The target is a HigA family addiction module antitoxin from bacteria.

Target sequence: MVPRTRIPTHPGVILLREFLETVGISPAKLARHLGVPRSKVREIVSGTSAVEADMAWLLAGAFGTSPEFWIRLQNAYDLAVSRQARTDERLTGRV

Starting nanobody, numbered sequentially rather than by an antibody scheme: EVQLVESGGGVVQPGGSLRLSCVASRITVSEYNMAWYRQTPGNQRDWLATILTGGDTFYADSVKGRFTVSRDNAKNTVYLQMNSLRPEDTALYYCRDMGDGYWGQGTLVTVSS

Here is the predicted structure of the unmutated complex.
């Protein structure tokens, strides 16, 4: 992943727009299907909580992806956010 | 104004191959997570494949091993190589930035004997 000035779309927003909206499933219905609290799904689709390993497995099963798909989308987002913050600070050199 | 143009669709026999192209303007494809989708009449669009900004690729189970997504940054183009095509692959195919609301016109693929 090569970060730029842009931050890739948060994986939760991708889940909402690319998977839930396209099949007509609400976040609440997804939470019921996955057996997780509604708030957990709401925080993810709003982009305020990360897709972590357990959720990545659940989403992979529900949507026919691999769990690595979700984890790598999250990593790309996290790295880009971190790079943006570090652009406001002096980066350290190699050791 | 059009930012993404899909092409390369056509009629092909079962077992055949096609390569779809997605030429972008006004965006740089390497800066986005680019994905291919397909849609049959009366159904929602299905995600097929994604190429991340870093070049990693991911596929839906239904196409894994048969389809390959790639990118040529010099031509600002994303490709979908489709091999071992089946009648159920007949659909309108779209390319877009994941999470964006933009959809192109698509390119039609028909797999029939």
């Amino acid at each position: 992943m090569v970060p730029r000035t842009r931050i890739p779309t948060h994986p939760g927003v991708i889940l909402l727009r690319e998977f839930l909206e396209t099949v007509g499933i609400s976040p609440a219905k997804l939470a019921r299907h996955l057996g997780v609290p509604r708030s957990k799904v709401r925080e993810i689709v709003s982009g305020t909580s990360a897709v972590e390993a357990d959720m990545a497995w659940l989403l992979a099963g529900a949507f026919g992806t691999s769990p690595e798909f979700w984890i790598r989308l999250q990593n790309a987002y996290d790295l880009a956010v971190s790079r943006q913050a570090r652009t406001d600070e002096r980066l350290t050199g190699r050791v | 104004e059009v930012q993404l143009v899909e092409s390369g669709g056509g009629v092909v026999q079962p077992g055949g191959s096609l390569r779809l192209s997605c030429v972008a303007s006004r965006i740089t494809v390497s800066e986005y997570n680019m994905a291919w989708y397909r849609q049959t009449p009366g159904n929602q669009r299905d995600w097929l494949a994604t190429i991340l900004t870093g070049g990693d690729t991911f596929y839906a189970d239904s196409v894994k091993g048969r389809f390959t997504v790639s990118r040529d940054n010099a031509k600002n183009t994303v490709y979908l190589q489709m091999n071992s095509l089946r009648p159920e692959d007949t659909a309108l195919y779209y390319c877009r930035d994941m999470g964006d609301g933009y959809w192109g016109q698509g390119t039609l693929v028909t797999v029939s004997s």

Every structure and binding outcome here is a prediction from modeled complexes, not a measurement.

The first mutant combines L52→M and D56→E in the binder's CDR2, and the prediction places it above the starting design. L52 lies against target R72 and L73; the longer, more flexible methionine keeps both and also reaches target F69. Glutamate retains the aspartate's salt bridge to target R72 and adds packing against that arginine. Extra reach may help at either position, but their contributions cannot be separated. This mutant becomes the incumbent, the best design so far and the base for further mutations.

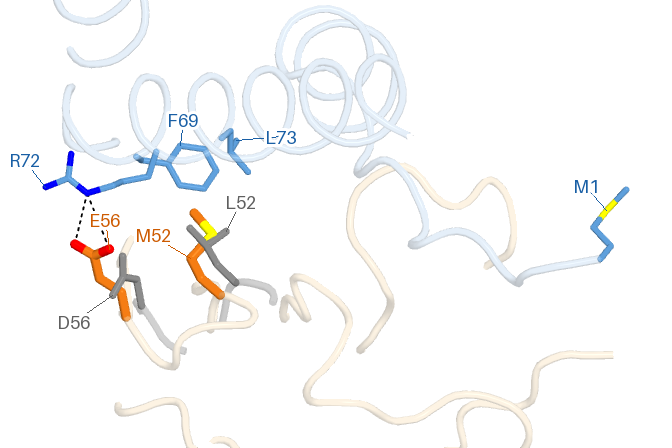
L52→M and D56→E near target F69, R72 and L73, with old side chains gray, new ones orange and target residues blue. Only one of the repeated predictions is pictured each time, with dashes for its possible hydrogen bonds; some don't hold up in repeat predictions, and the text doesn't count them.

The pairing of Y32→P in CDR1 with F58→V in CDR2 appears highly unfavorable to predicted binding. In the incumbent, Y32 rests on target R6, and F58 covers target E68, F69 and R72. The mutant yields no reliable complex, so its contacts are unknown. Both mutations remove an aromatic ring, and either could be responsible.

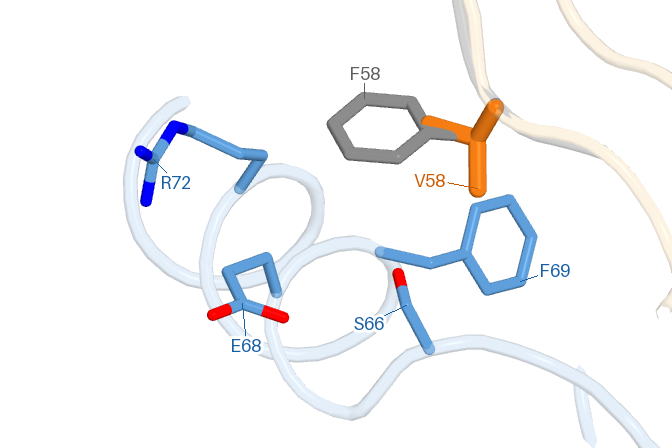
F58→V, overlaid on the incumbent's pose, near target E68, F69 and R72.

Following N33→F in CDR1, the binder is expected to hold the target more tightly. The asparagine only grazes target P8 and L73, whereas phenylalanine packs against both and against target I14 and A76. A hydrophobic ring probably suits this nonpolar patch better than a small amide does. Elsewhere, binder E31 gains a backbone hydrogen bond to target R6 and binder D100 a salt bridge to target R17, while binder D97 loses its bridge to R6 and M52 leaves target F69. F33 joins the incumbent.

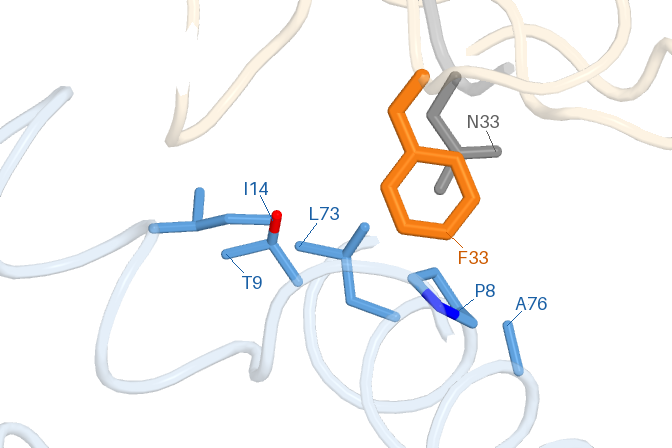
N33→F among target P8, I14, L73 and A76.

The computed effect of E31→Y in CDR1 together with R96→Y in CDR3 is severely detrimental. E31 makes a backbone hydrogen bond to target R6, and R96 forms a salt bridge with target E18. No dependable pose emerges for the mutant. Losing the charge pair is a plausible cause, although this double mutation cannot establish it.

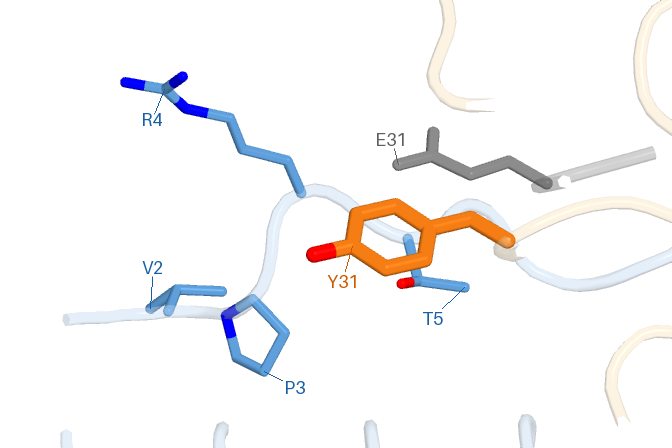
E31→Y beside target V2, P3, R4 and T5.

Modeling of F58→I places it far below the incumbent. The binder no longer settles into a convincing complex. Isoleucine is hydrophobic, but its branched shape presumably cannot replace the flat ring lying across target E68, F69 and R72.

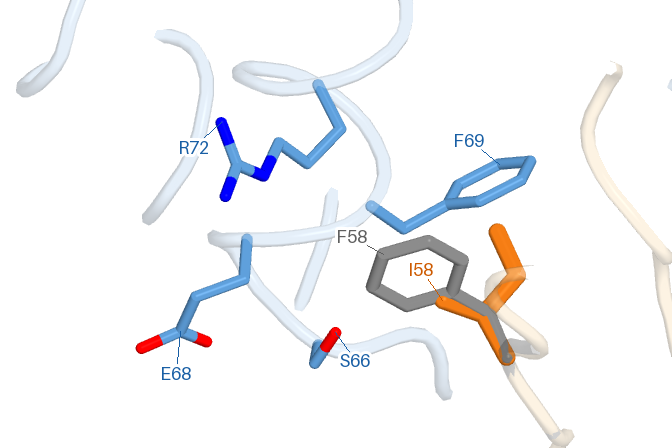
F58→I, overlaid on the incumbent's pose, near target E68, F69 and R72.

It seems that T28→S in CDR1 with G99→T in CDR3 is very unfavorable to predicted binding. Binder position 28 makes no lasting contact in either form. The backbone of G99 hydrogen bonds to target R17 and E18, while that of threonine bonds to target T9 and R17. Binder D100 also loses its bridge to target R17, M98 leaves target I14, and M52 trades target R72 for F69. A branched residue may distort CDR3, though the serine's part is unresolved.

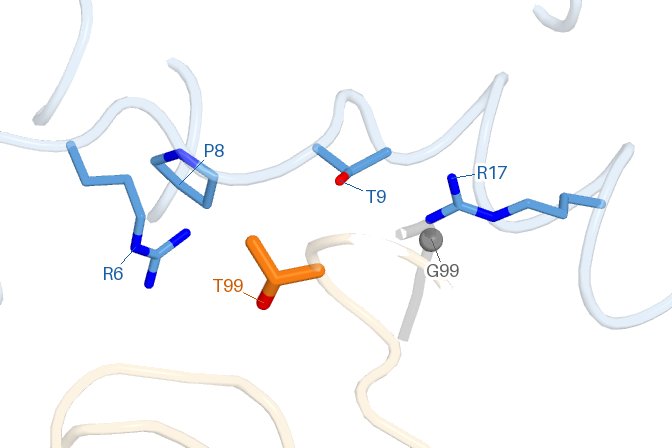
G99→T near target R6, P8, T9 and R17, with the incumbent overlaid on the mutant's pose.

With Y32→E and G99→Y, the binder is predicted to bind less tightly. Glutamate gives up the tyrosine's packing on target R6 and finds no steady partner, despite its complementary charge. Y99 exchanges the glycine's bonds to target R17 and E18 for packing and hydrogen bonds along target R6 to T9. Meanwhile, binder F33 slips off target I14 and A76, and E31 loses its bond to target R6. The new contacts apparently fail to repay these losses.

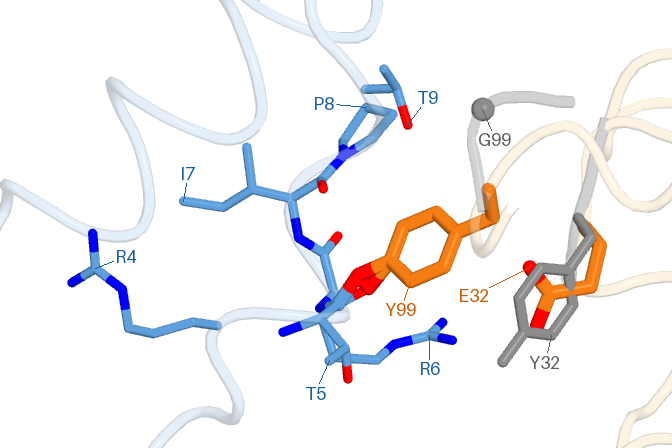
G99→Y and Y32→E along target R4 to T9, with the incumbent overlaid on the mutant's pose.

The modeled effect of E56→G is strongly detrimental. Glycine has no side chain to supply either the salt bridge or the packing against target R72, and the mutant has no trustworthy pose. Added flexibility in CDR2 could compound the loss.

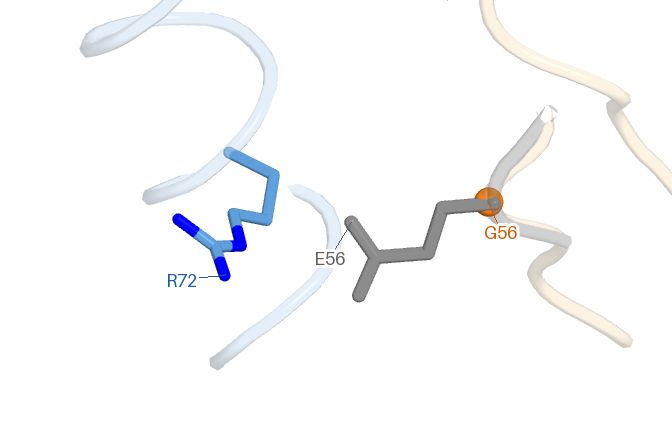
E56→G, overlaid on the incumbent's pose, beside target R72.

The prediction for F58→P falls far below the incumbent. No credible complex is found. Proline removes the aromatic surface facing target F69 and R72, and it may also disturb the binder's backbone.

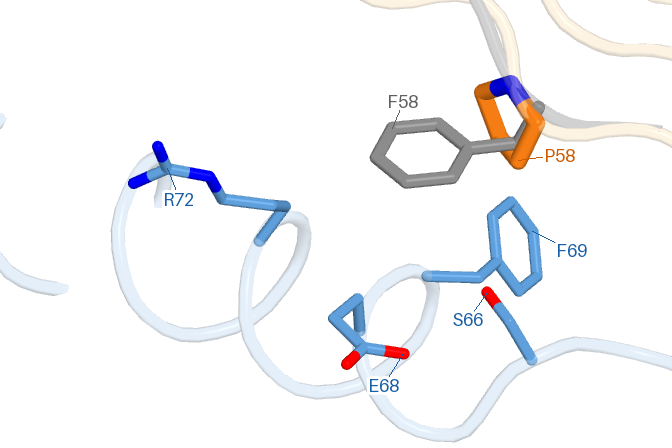
F58→P, overlaid on the incumbent's pose, near target E68, F69 and R72.

Placed in the incumbent, Y32→L seems unfavorable to predicted binding. Tyrosine packs against target R6, but leucine scarcely reaches it. Binder E31 loses its bond to that arginine, F33 its contact with target I14, and D100 its bridge to target R17, although M52 and M98 gain some packing. An aromatic face probably supports the flat end of the arginine better than an aliphatic chain can.

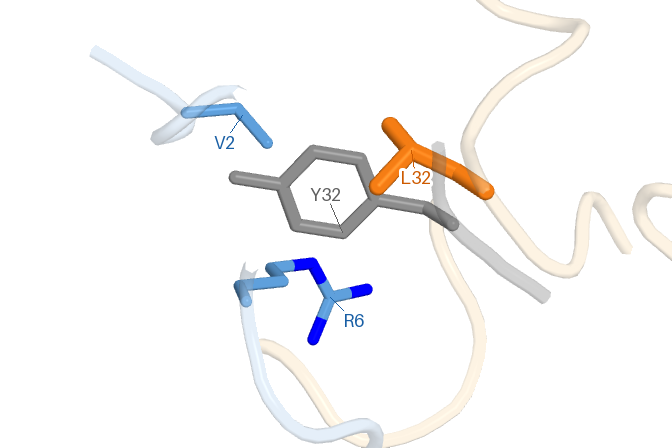
Y32→L near target V2 and R6.

After D97→E in CDR3, the binder is expected to bind about as tightly as before. Aspartate merely brushes target E18, and glutamate brushes target T9 and E18. The extra length gains no firm interaction, and the incumbent keeps D97.

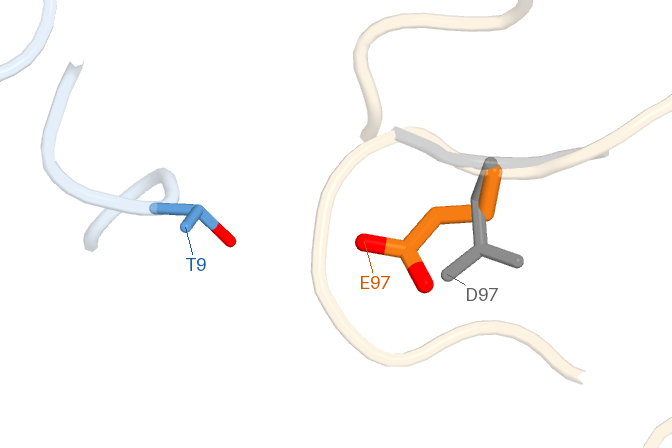
D97→E beside target T9.

The effect of F58→Y on computed binding is sharply detrimental. Although the ring survives, the mutant cannot be placed on the target with confidence. The added hydroxyl may crowd the site by target E68, F69 and R72, or be buried without a partner, but no contacts are available to tell.

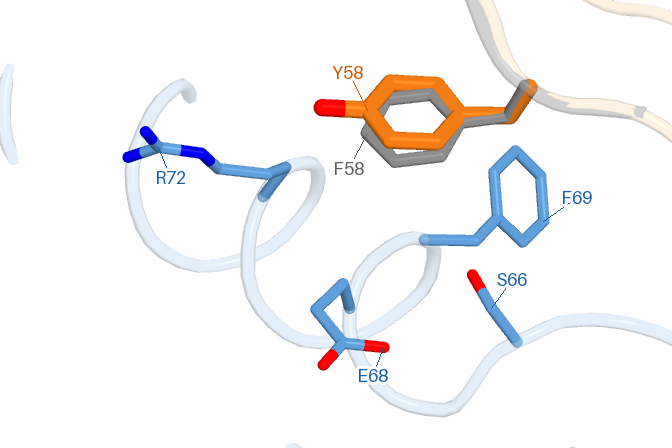
F58→Y, overlaid on the incumbent's pose, near target E68, F69 and R72.

Modeling puts D100→N, in CDR3, far beneath the incumbent. Aspartate forms salt bridges with target R6 and R17, whereas asparagine makes only glancing contact with R17. Since the two side chains are nearly the same size, the negative charge is probably what matters.

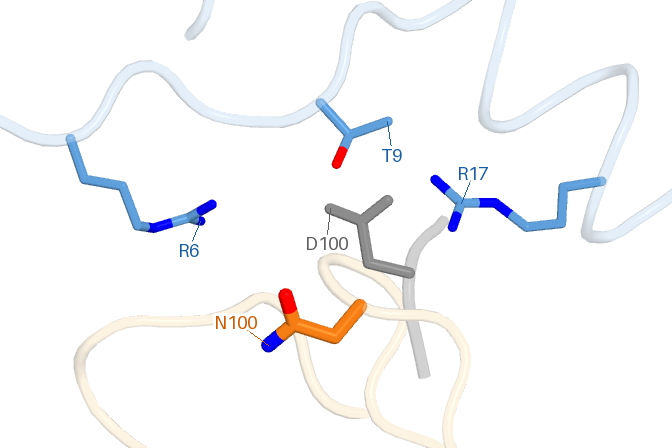
D100→N near target R6, T9 and R17.

It appears that E56→I is very unfavorable to predicted binding. The mutant's pose is too uncertain to interpret. Isoleucine offers bulk but cannot pair with the charge of target R72. Taken with the glycine result, this suggests that binder position 56 needs an acid.

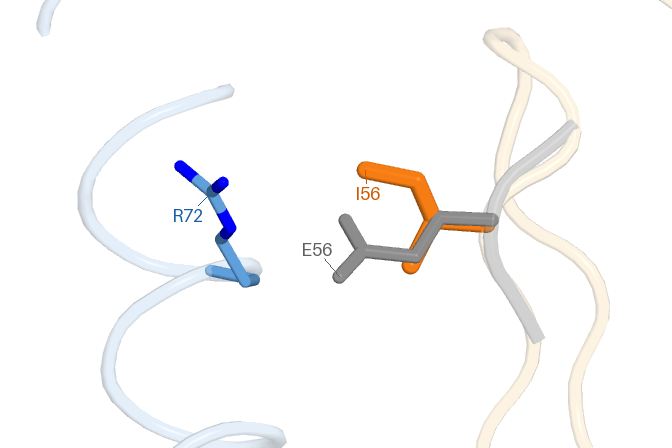
E56→I, overlaid on the incumbent's pose, beside target R72.

Following R96→F, the binder is predicted to bind far less tightly. Phenylalanine cannot form the arginine's salt bridge to target E18, and no reliable complex results. This single mutation supports the suspicion raised by the earlier tyrosine: binder position 96 seems to need its positive charge.

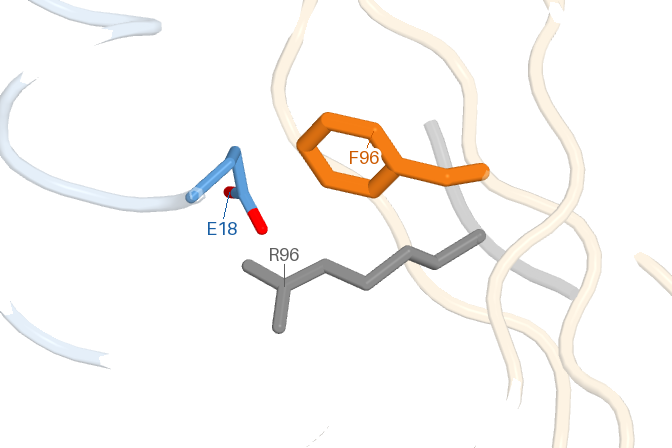
R96→F beside target E18.

The predicted effect of M98→W in CDR3 is favorable. Methionine packs against target I14, E18 and F69. Tryptophan keeps all three, extends to target F19 and L73, and hydrogen bonds to target E18 and, through its backbone, to target T9. The large indole, with its one polar NH, seems well matched to a hydrophobic pocket bordered by an acid. Binder Y37 gains a bond to the backbone of target E18, while G99 loses its bond to E18, T50 leaves target F69, and F58 leaves target E68. W98 is carried forward.

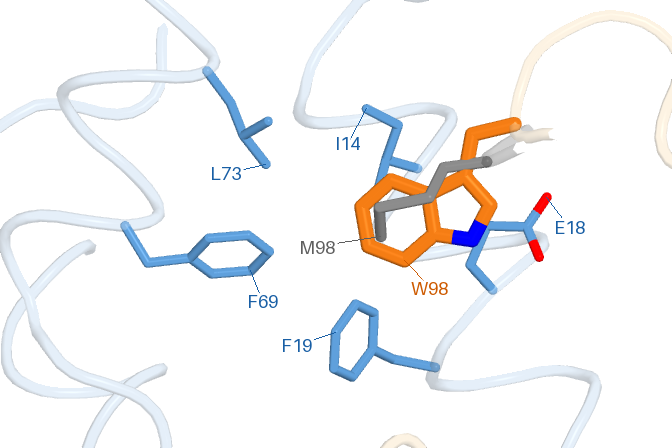
M98→W among target I14, E18, F19, F69 and L73.

The calculation for F33→P places it far below the incumbent. Phenylalanine covers target P8, I14 and L73, but proline maintains no contact. Binder E31 swaps its backbone bond to target R6 for a salt bridge, and M52 leaves target R72. As with the original asparagine, a small residue appears to leave the nonpolar patch unfilled.

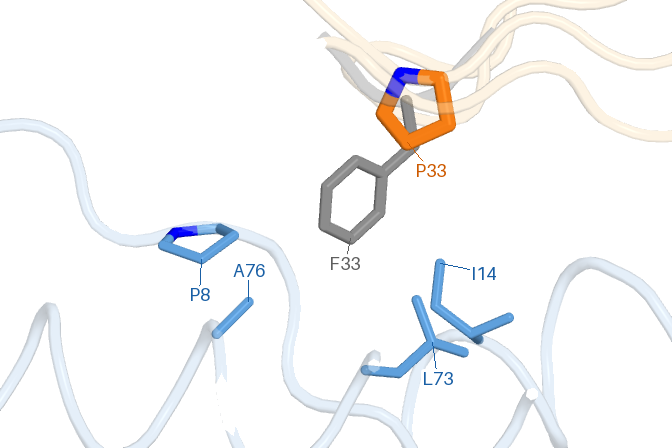
F33→P near target P8, I14, L73 and A76.

In the incumbent, G99→R seems highly unfavorable to predicted binding. Glycine bonds through its backbone to target R17, while the mutant gives no convincing pose. Arginine could be repelled by target R6 and R17. However, the mutants carrying neutral threonine or tyrosine here also fare worse, so glycine's small size or backbone freedom may be the common explanation.

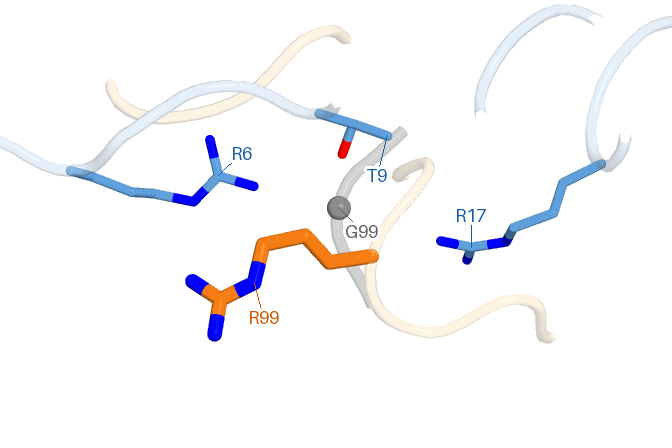
G99→R, overlaid on the incumbent's pose, near target R6, T9 and R17.

With E31→D, the binder is expected to bind about as tightly as the incumbent. Both residues hydrogen bond to target R6 through the backbone, which may explain why side-chain length matters little. Binder Q44 loses contact with target T22, at no evident cost. E31 is retained.

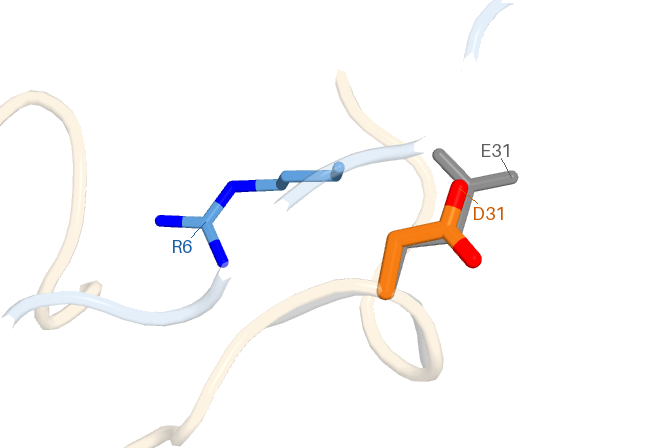
E31→D beside target R6.

The best design overall carries N33→F, L52→M, D56→E and M98→W. It has a confidently modeled interface and is predicted to bind far better than the starting nanobody.

Final sequence: EVQLVESGGGVVQPGGSLRLSCVASRITVSEYFMAWYRQTPGNQRDWLATIMTGGETFYADSVKGRFTVSRDNAKNTVYLQMNSLRPEDTALYYCRDWGDGYWGQGTLVTVSS

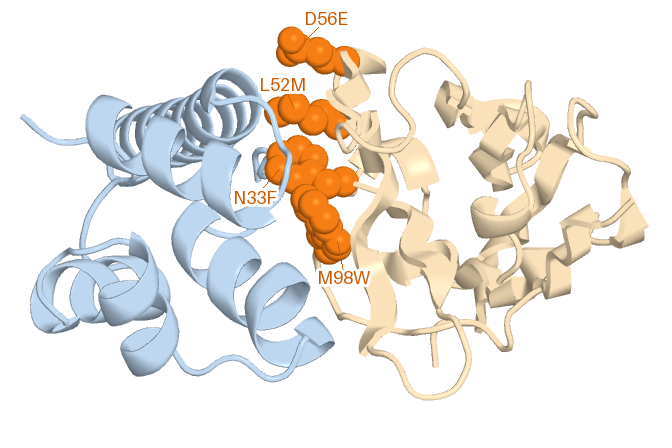
The final complex, with the target pale blue, the binder pale orange and the side chains that differ from the start as orange spheres.

The predictions favor a binder that covers the target's hydrophobic surface with large aromatic side chains: F33 against target P8, I14 and L73, W98 among target I14, F19, F69 and L73, and F58 on target F69 and R72. At binder position 58, even tyrosine is a poor substitute. Binder Y32 is preferred against target R6, and M52 lies along target R72. The framework adds contacts untested by mutation, including Y37 with target E18 and W47 with target F19, T65 and F69.

Around this core, the models favor complementary charges: an acid at binder position 56 for target R72, and arginine at 96 for target E18. They also favor aspartate at 100, although its bridges to target R6 and R17 are not among the final model's contacts. Binder position 99 is best left as glycine, while 31 and 97 accept either acid. The changes to avoid are neutralizing the charges at 56, 96 or 100, adding a side chain at 99, and replacing the interface rings with proline or aliphatic residues.